# Nanobody substitutions against a bacterial ABM domain-containing protein

Target, a bacterial ABM domain-containing protein: MTITKRVTFIAKEGDEAKMKELLTAMVIPSKAEDGCILYDIYQYENNPRKFMAVETWRDEVALDGHKASAHYAVYKSSYEPFCDSKYSDELEILG

Starting nanobody, numbered sequentially along the chain: QVQLQESGGGLVQAGGSLRLSCAASGHSVIRYYNGWFRQAPGKEREFVGAILGTFDFTSYADSVKDRFTISRDNAKNTVYLEMNNLKPEDTAVYYCAALFGPGRIGDGDYFSWYWGQGTQVTVSS

Backbone model:
Amino acid sequence: MTITKRVTFIAKEGDEAKMKELLTAMVIPSKAEDGCILYDIYQYENNPRKFMAVETWRDEVALDGHKASAHYAVYKSSYEPFCDSKYSDELEILG
Amino acid sequence: QVQLQESGGGLVQAGGSLRLSCAASGHSVIRYYNGWFRQAPGKEREFVGAILGTFDFTSYADSVKDRFTISRDNAKNTVYLEMNNLKPEDTAVYYCAALFGPGRIGDGDYFSWYWGQGTQVTVSS
């Protein structure tokens, strides 16, 4: 029913500020999308290179809309040069 | 209020070049991401390229990579799209878009996408 994802990014050393700016730019536009239930991005307090996004979408149509958005297109085309690794998990909400 | 105005579109033969301009008011181009998008008749709007405001990084869709170049002139508060080696499939209405996002949640400005009105590019064979 709902789709919940956690996405972790490890910025390249020295690119923490660039990665932070790029990910921060995603927040408000993503929260404004139809079908966005949760979209929050965090930087780890003890590791400035490490970031985590937690997002919940109403359904696959809403998630597809997110992936088709202008803010997603810019993010997707831009992040790799600043990123050492990125990995994600699909989650089930327990409450 | 951010406002964007595209110009420089027109009719060009295949293999030709055009330079589109996007004049911004209400915001400095260094403070936002500028994207170029296009929409051909009967198709969905697609990403062309972007320039990221604070560190001048550019990225492009695969279909235009090596042919199109995005630049900006901070003194004129204007972003450009230089299109070279144009092909008939580049025919579309081209839109400039701004995504302002230097702030954090709870701090500074959060943004909406701002779109220009579009400029027509037609590439004849």

All structures and binding outcomes here are computer predictions, not measurements.

## The CDR loops against the target helices

Step 1 gives the starting nanobody, the first parent sequence, methionine in place of Tyr33, isoleucine in place of Phe55 and glutamate in place of Ile105. Predicted affinity decreases. Tyr33 in CDR1 hydrogen-bonds to the backbone of target Glu21 and Leu22, whereas methionine, lacking a hydroxyl, lies against target Ala70 and His71 in a shifted pose. Positions 55 and 105 also lose target Lys18 and Val27, respectively, so the cost may be shared.

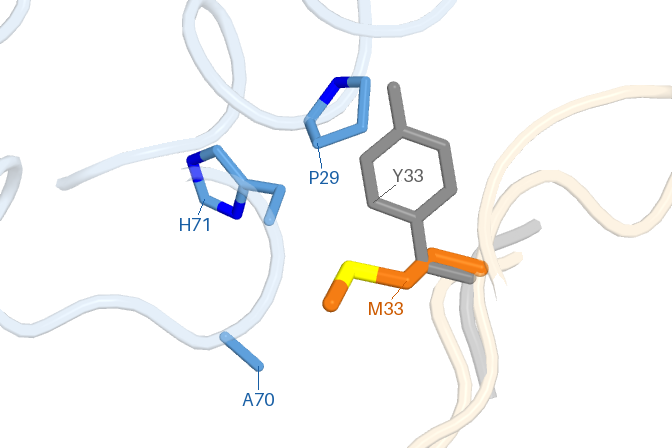
Methionine (orange) in place of Tyr33 (gray, old binder overlaid on the new pose), with target Pro29, Ala70 and His71 (blue). Each close-up shows one of several predicted models, with close polar atoms joined by dashes; some don't hold up in repeat predictions, and the text doesn't count them.

Step 2 puts arginine in place of Thr54 and valine in place of Phe57, both in CDR2. Predicted affinity is much lower, and no reliable complex emerges. In the parent sequence, Thr54 grazes target Glu21, while Phe57 covers target Ser78, Pro81 and Phe82. Valine offers less surface than a ring, but its effect cannot be separated from that of arginine.

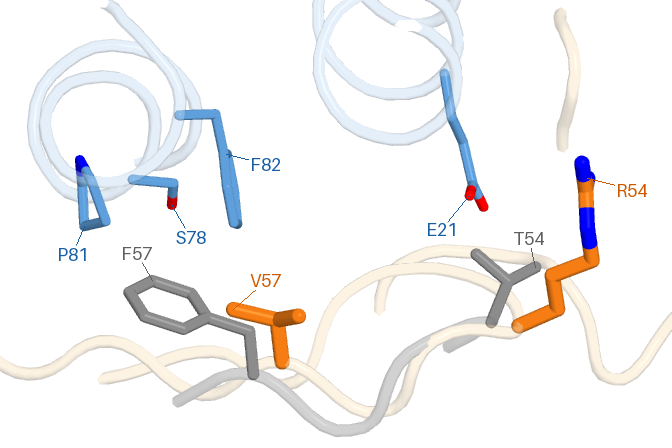
Valine in place of Phe57 and arginine in place of Thr54, with target Glu21, Ser78, Pro81 and Phe82.

Step 3 tries tyrosine in place of Phe55, histidine in place of Ile105 and tyrosine in place of Trp113. This is a poorer predicted binder. Tyr55 adds a backbone hydrogen bond to target Glu21, but the two CDR3 positions let go of target Val27, Ala70, His71 and Val74. The pose shifts, and binder Tyr33 loses target Leu22.

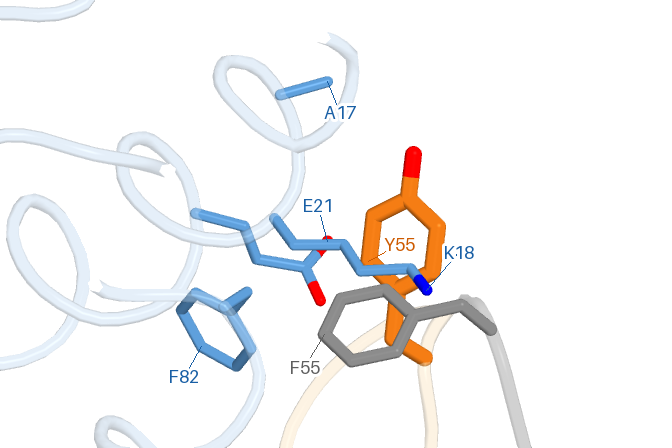
Tyrosine in place of Phe55, with target Lys18, Glu21 and Phe82.

Step 4 has threonine in place of both Tyr33 and Ser59, and leucine in place of Phe111. Predicted affinity decreases sharply, leaving the pose uncertain. The parent's Ser59 hydrogen-bonds to target Ser77 and Ser78, and its Phe111 rests on target Ala25 and Pro29. Threonine keeps a hydroxyl at position 33 but is probably too short to reach tyrosine's partners.

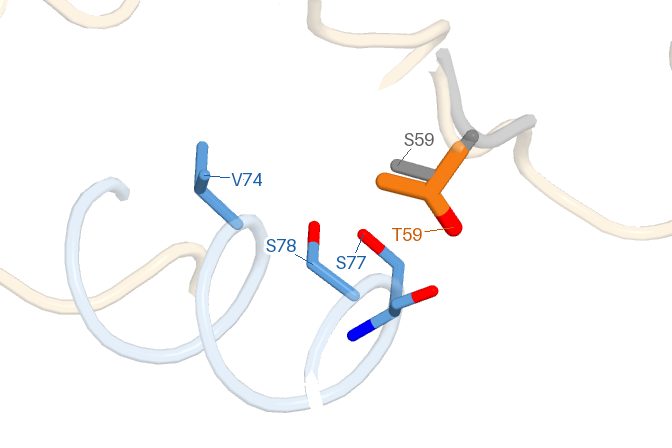
Threonine in place of Ser59, overlaid on the parent pose, with target Val74, Ser77 and Ser78.

Step 5 brings glycine in place of Phe55, glutamate in place of Leu99, arginine in place of Tyr110 and leucine in place of Phe111. The result is a far poorer predicted binder with no dependable placement. Binder Leu99 and Phe111 originally meet target Pro29, a nonpolar surface that would offer a carboxylate little in return for shedding water.

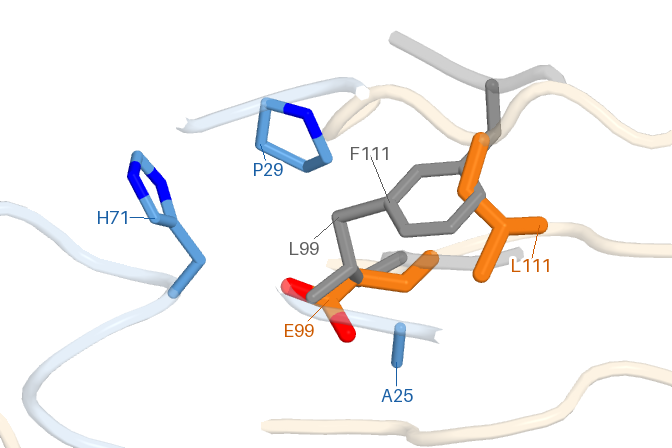
Leucine in place of Phe111 and glutamate in place of Leu99, overlaid on the parent pose, with target Ala25, Pro29 and His71.

## CDR2 and the patch around target His71

In step 6, with isoleucine in place of Phe55, arginine in place of Ile105 and tyrosine in place of Trp113, predicted affinity is much lower. No credible pose is available to explain why. These are the positions altered in step 3, and both variants give up the broad indole that covers target Ala70, His71 and Val74.

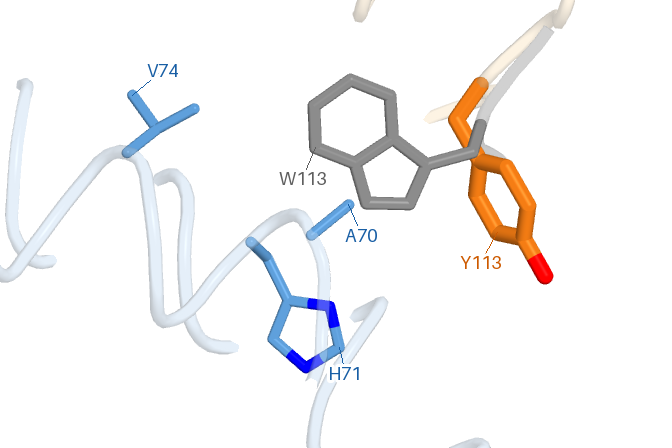
Tyrosine in place of Trp113, overlaid on the parent pose, with target Ala70, His71 and Val74.

Step 7 combines phenylalanine in place of Tyr33, arginine in place of Thr54, isoleucine in place of Phe55 and alanine in place of Trp113. Predicted affinity decreases greatly, and the complex is unresolved. The binder loses the Tyr33 hydroxyl and most of the Trp113 side chain at once, plausibly weakening two separate attachments.

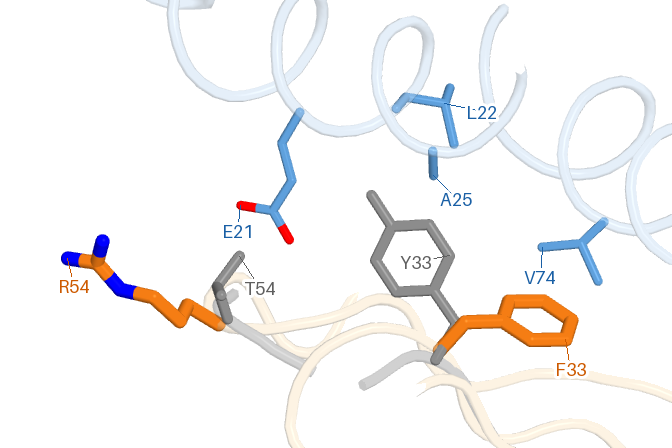
Phenylalanine in place of Tyr33 and arginine in place of Thr54, overlaid on the parent pose, with target Glu21, Leu22, Ala25 and Val74.

Step 8 combines tryptophan in place of Leu52, isoleucine in place of both Phe55 and Asp109, and glutamate in place of Trp113. Predicted affinity increases, and this becomes the parent sequence. Leu52 hardly reaches the target, whereas Trp52 spans target Leu22, Ala25, Val74 and Ser78 and hydrogen-bonds to that serine, apparently filling unused space between the helices. Glu113 trades nonpolar contact for hydrogen bonds to the backbone and side chain of target His71.

Binder Ile55 meets target Glu21, Leu22 and Phe82, and binder Ile109 brushes target Ile28. Binder Tyr32 also engages target Glu21 and Ala25, although binder Tyr33 and Ser59 lose hydrogen bonds to target Leu22 and Ser78, respectively. No single substitution can take the credit.

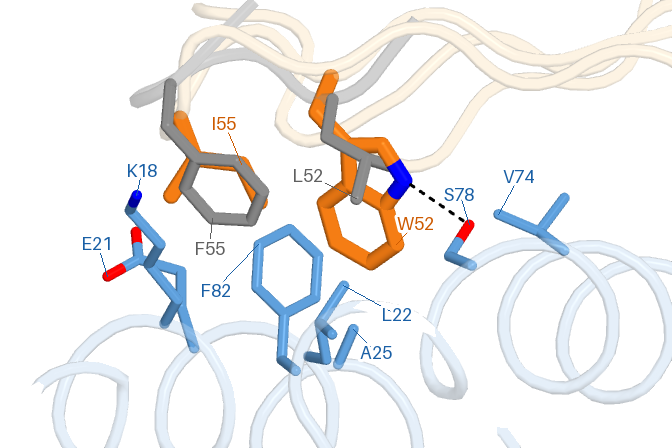
Tryptophan in place of Leu52 and isoleucine in place of Phe55, with target Glu21, Leu22, Ala25, Val74, Ser78 and Phe82.

## Along the target helix from Glu21 to Pro29

Step 9 puts arginine in place of Thr54, serine in place of Gly108 and methionine in place of Phe111. This is a better predicted binder, and all three carry forward. Arg54 turns threonine's hydrogen bond with target Glu21 into a salt bridge. Met111 keeps target Ile28 but loses target Thr24, while binder Ser108 makes no lasting contact and binder Ser59 regains its bond to target Ser78. Charge pairing may help, but evidently depends on context, since the same arginine appears in steps 2 and 7.

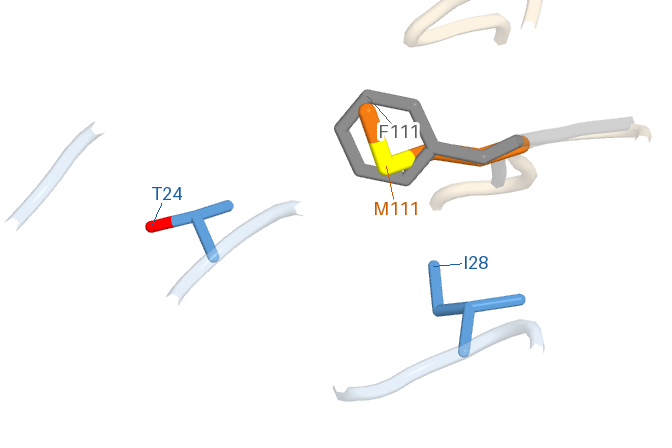
Methionine in place of Phe111, with target Thr24 and Ile28.

Step 10 tries arginine in place of both Tyr32 and Tyr33, tyrosine in place of Ile55 and threonine in place of Ile109. Predicted affinity is far lower, with no trustworthy pose. The parent's Tyr33 lies against target Ala25, His71 and Val74, a largely nonpolar patch that probably suits a ring better than neighboring positive charges.

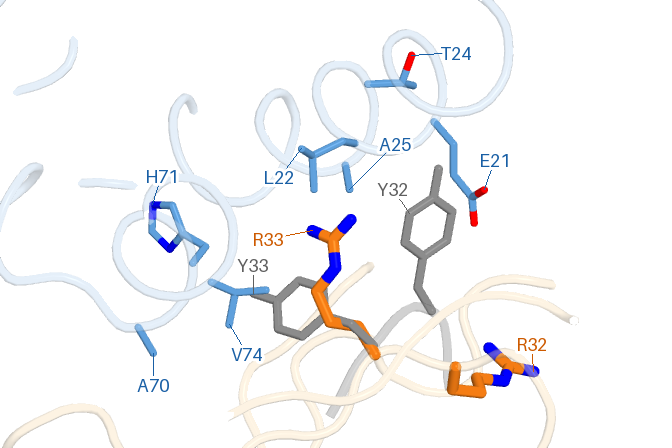
Arginine in place of Tyr32 and Tyr33, with target Glu21, Ala25, His71 and Val74.

With isoleucine in place of Arg31 in CDR1 and leucine in place of Tyr110 in CDR3, step 11 has higher predicted affinity and becomes the parent sequence. Neither position holds a stable contact with the target before or after. Binder Tyr33 loses target His71, and binder Ser59 loses its bond to target Ser78. The contacts do not explain the gain.

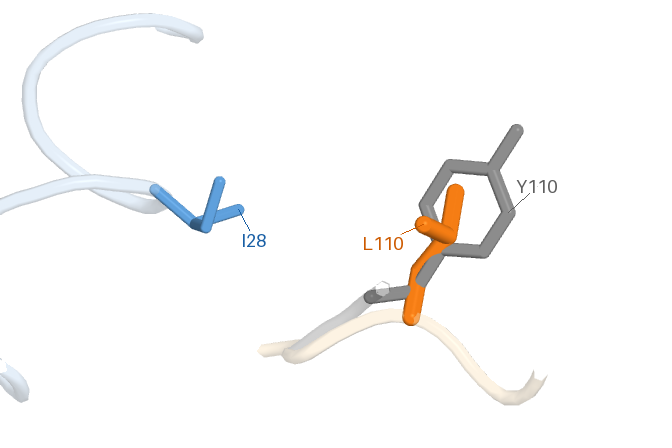
Leucine in place of Tyr110, with target Ile28.

Step 12 has methionine in place of Arg54, leucine in place of Ile55, glycine in place of Ser59 and aspartate in place of Glu113. Predicted affinity decreases steeply, and the binder cannot be placed reliably. Methionine cannot form the salt bridge to target Glu21, glycine lacks a hydroxyl for target Ser77, and the shorter aspartate may not reach target His71.

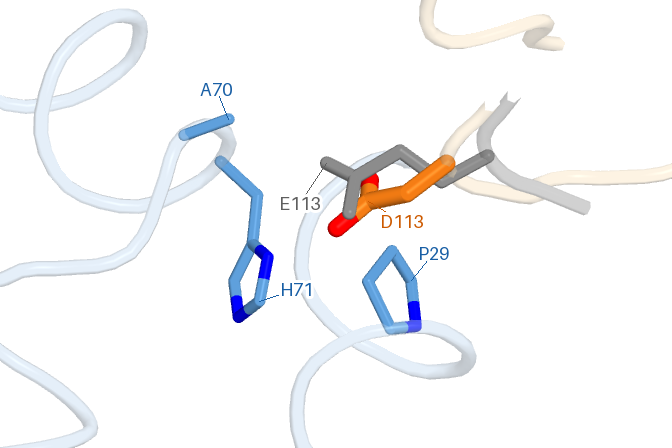
Aspartate in place of Glu113, with target Pro29, Ala70 and His71.

Step 13 brings valine in place of Phe57, arginine in place of Gly101, alanine in place of Met111 and leucine in place of Glu113. Predicted affinity is essentially unchanged, so the parent sequence stays. Val57 retains only target Phe82, Ala111 retains only target Ile28, and Leu113 exchanges the bond to target His71 for contact with target Ala70. Binder Arg101 takes over the salt bridge to target Glu21 from Arg54, and binder Pro102 meets target Ile28. The gains and losses may cancel.

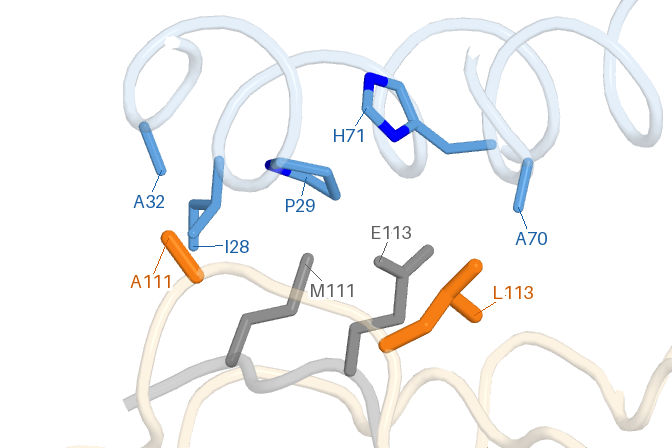
Alanine in place of Met111 and leucine in place of Glu113, old binder overlaid on the new pose, with target Ile28, Pro29, Ala70 and His71.

## Around target Ala25, Val74 and Phe82

Step 14 puts glutamine in place of Tyr33, tryptophan in place of Ala50 and arginine in place of Glu113. The variant is a much poorer predicted binder. Trp50 in CDR2 still touches target Val74, and Arg113 still hydrogen-bonds to target His71. However, Gln33 leaves target Val74, and binder Leu99 comes away from target Ala25 and Pro29. The missing ring or the added bulk may disturb how the loops sit.

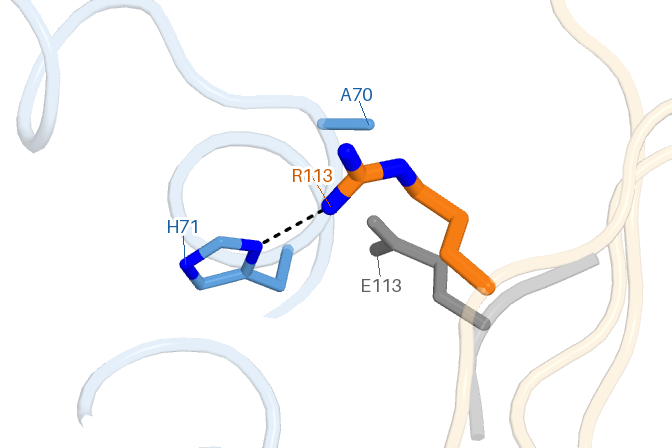
Arginine in place of Glu113, with target Ala70 and His71.

Step 15 combines glycine in place of Ile30, isoleucine in place of Tyr32, valine in place of Phe57 and tyrosine in place of Leu110. Predicted affinity stays about level, and none is kept. Gly30 is off the interface, while Ile32 and Tyr110 only skim it. Val57 again holds target Phe82 alone as binder Ser59 regains its bond to target Ser78, suggesting that this background can do without a ring at 57.

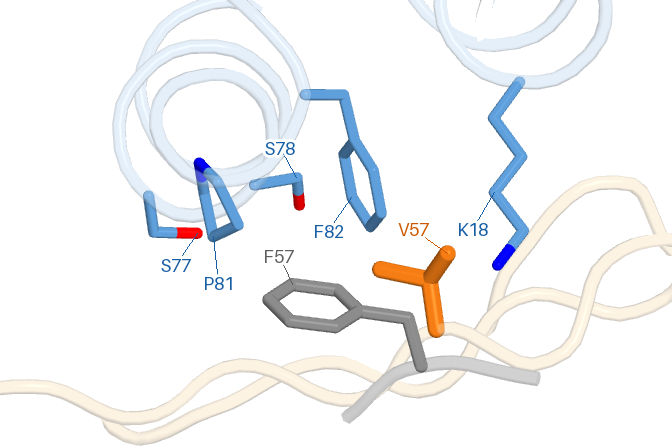
Valine in place of Phe57, with target Ser78, Pro81 and Phe82.

In step 16, with asparagine in place of Arg54, methionine in place of Phe57 and lysine in place of Leu99, predicted affinity is much lower and the pose is uncertain. Since position 57 tolerates valine, likelier causes are the loss of the charge facing target Glu21 and the arrival of one beside nonpolar target Ala25 and Pro29.

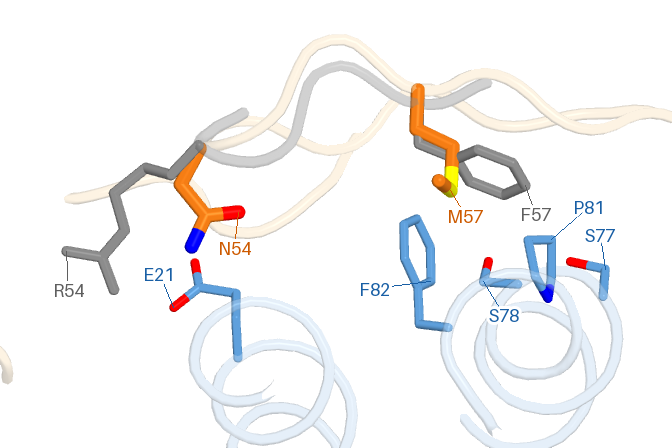
Methionine in place of Phe57 and asparagine in place of Arg54, overlaid on the parent pose, with target Glu21, Ser78, Pro81 and Phe82.

Step 17 tries tryptophan in place of Tyr32 and serine in place of Leu99. Predicted affinity decreases. The ring at 32 moves from target Glu21 to target Thr24 and Ala25, both of which binder Met111 loses, perhaps through crowding. Small, polar Ser99 does not maintain leucine's contact with target Ala25 and Pro29.

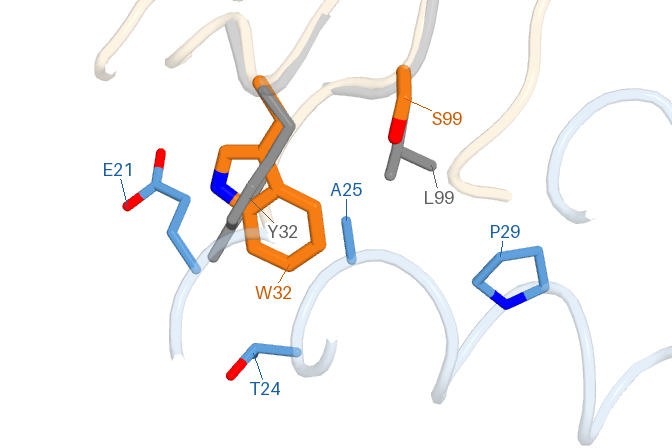
Tryptophan in place of Tyr32 and serine in place of Leu99, with target Glu21, Thr24, Ala25 and Pro29.

Step 18 has serine in place of Tyr33 and lysine in place of Arg54. It is a far poorer predicted binder. Lysine preserves the salt bridge to target Glu21, but Ser33 scarcely reaches target Val74. Binder Tyr32 and Trp52 lose target Glu21, and binder Leu99 loses target Ala25. The Tyr33 ring may support its neighbors, though a cost from lysine cannot be excluded.

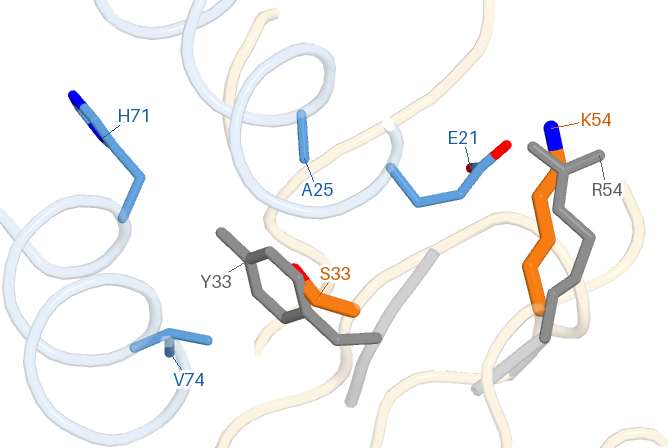
Serine in place of Tyr33 and lysine in place of Arg54, with target Glu21, Ala25, His71 and Val74.

## The interface as a whole

The best design comes from step 11 and is a far better predicted binder than the start. It carries the new residues Ile31, Trp52, Arg54, Ile55, Ser108, Ile109, Leu110, Met111 and Glu113.

Final sequence: QVQLQESGGGLVQAGGSLRLSCAASGHSVIIYYNGWFRQAPGKEREFVGAIWGRIDFTSYADSVKDRFTISRDNAKNTVYLEMNNLKPEDTAVYYCAALFGPGRIGDSILMSEYWGQGTQVTVSS

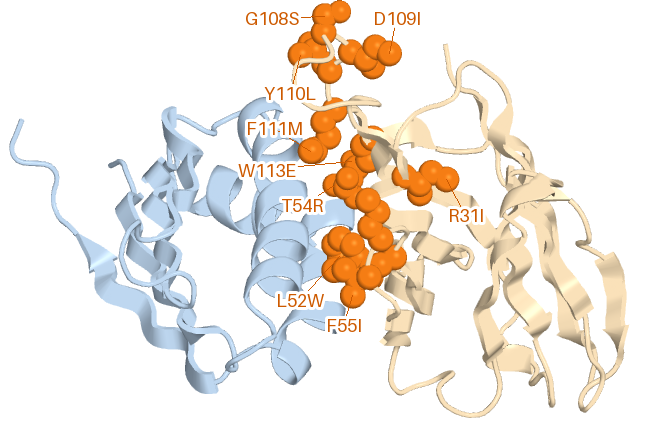
The final complex, with the target pale blue, the binder pale orange and side chains that differ from the start as orange spheres.

The predictions favor a nonpolar center across the target helices. Binder position 52 suits a large aromatic spanning target Leu22, Ala25, Val74 and Ser78, with binder Tyr33 and a small Ala50 against target Val74. Hydrophobic side chains at binder 99 and 111 cover the patch from target Thr24 to Pro29, and those at 55 and 57 meet target Leu22 and Phe82. Binder framework residues Phe37, Phe47 and Trp115 add contact between target Ala70 and Ser77.

Around this center, the favored design supplies polar partners: arginine at 54 for target Glu21, serine at 59 for target Ser77 and glutamate at 113 for target His71. Positions 57, 111 and 113 show some latitude when other contacts are gained.

Because substitutions always come in groups, these preferences are inferences. The predictions argue most consistently against replacing binder Tyr33, putting a charged or polar residue at binder 99, and removing several polar partners together.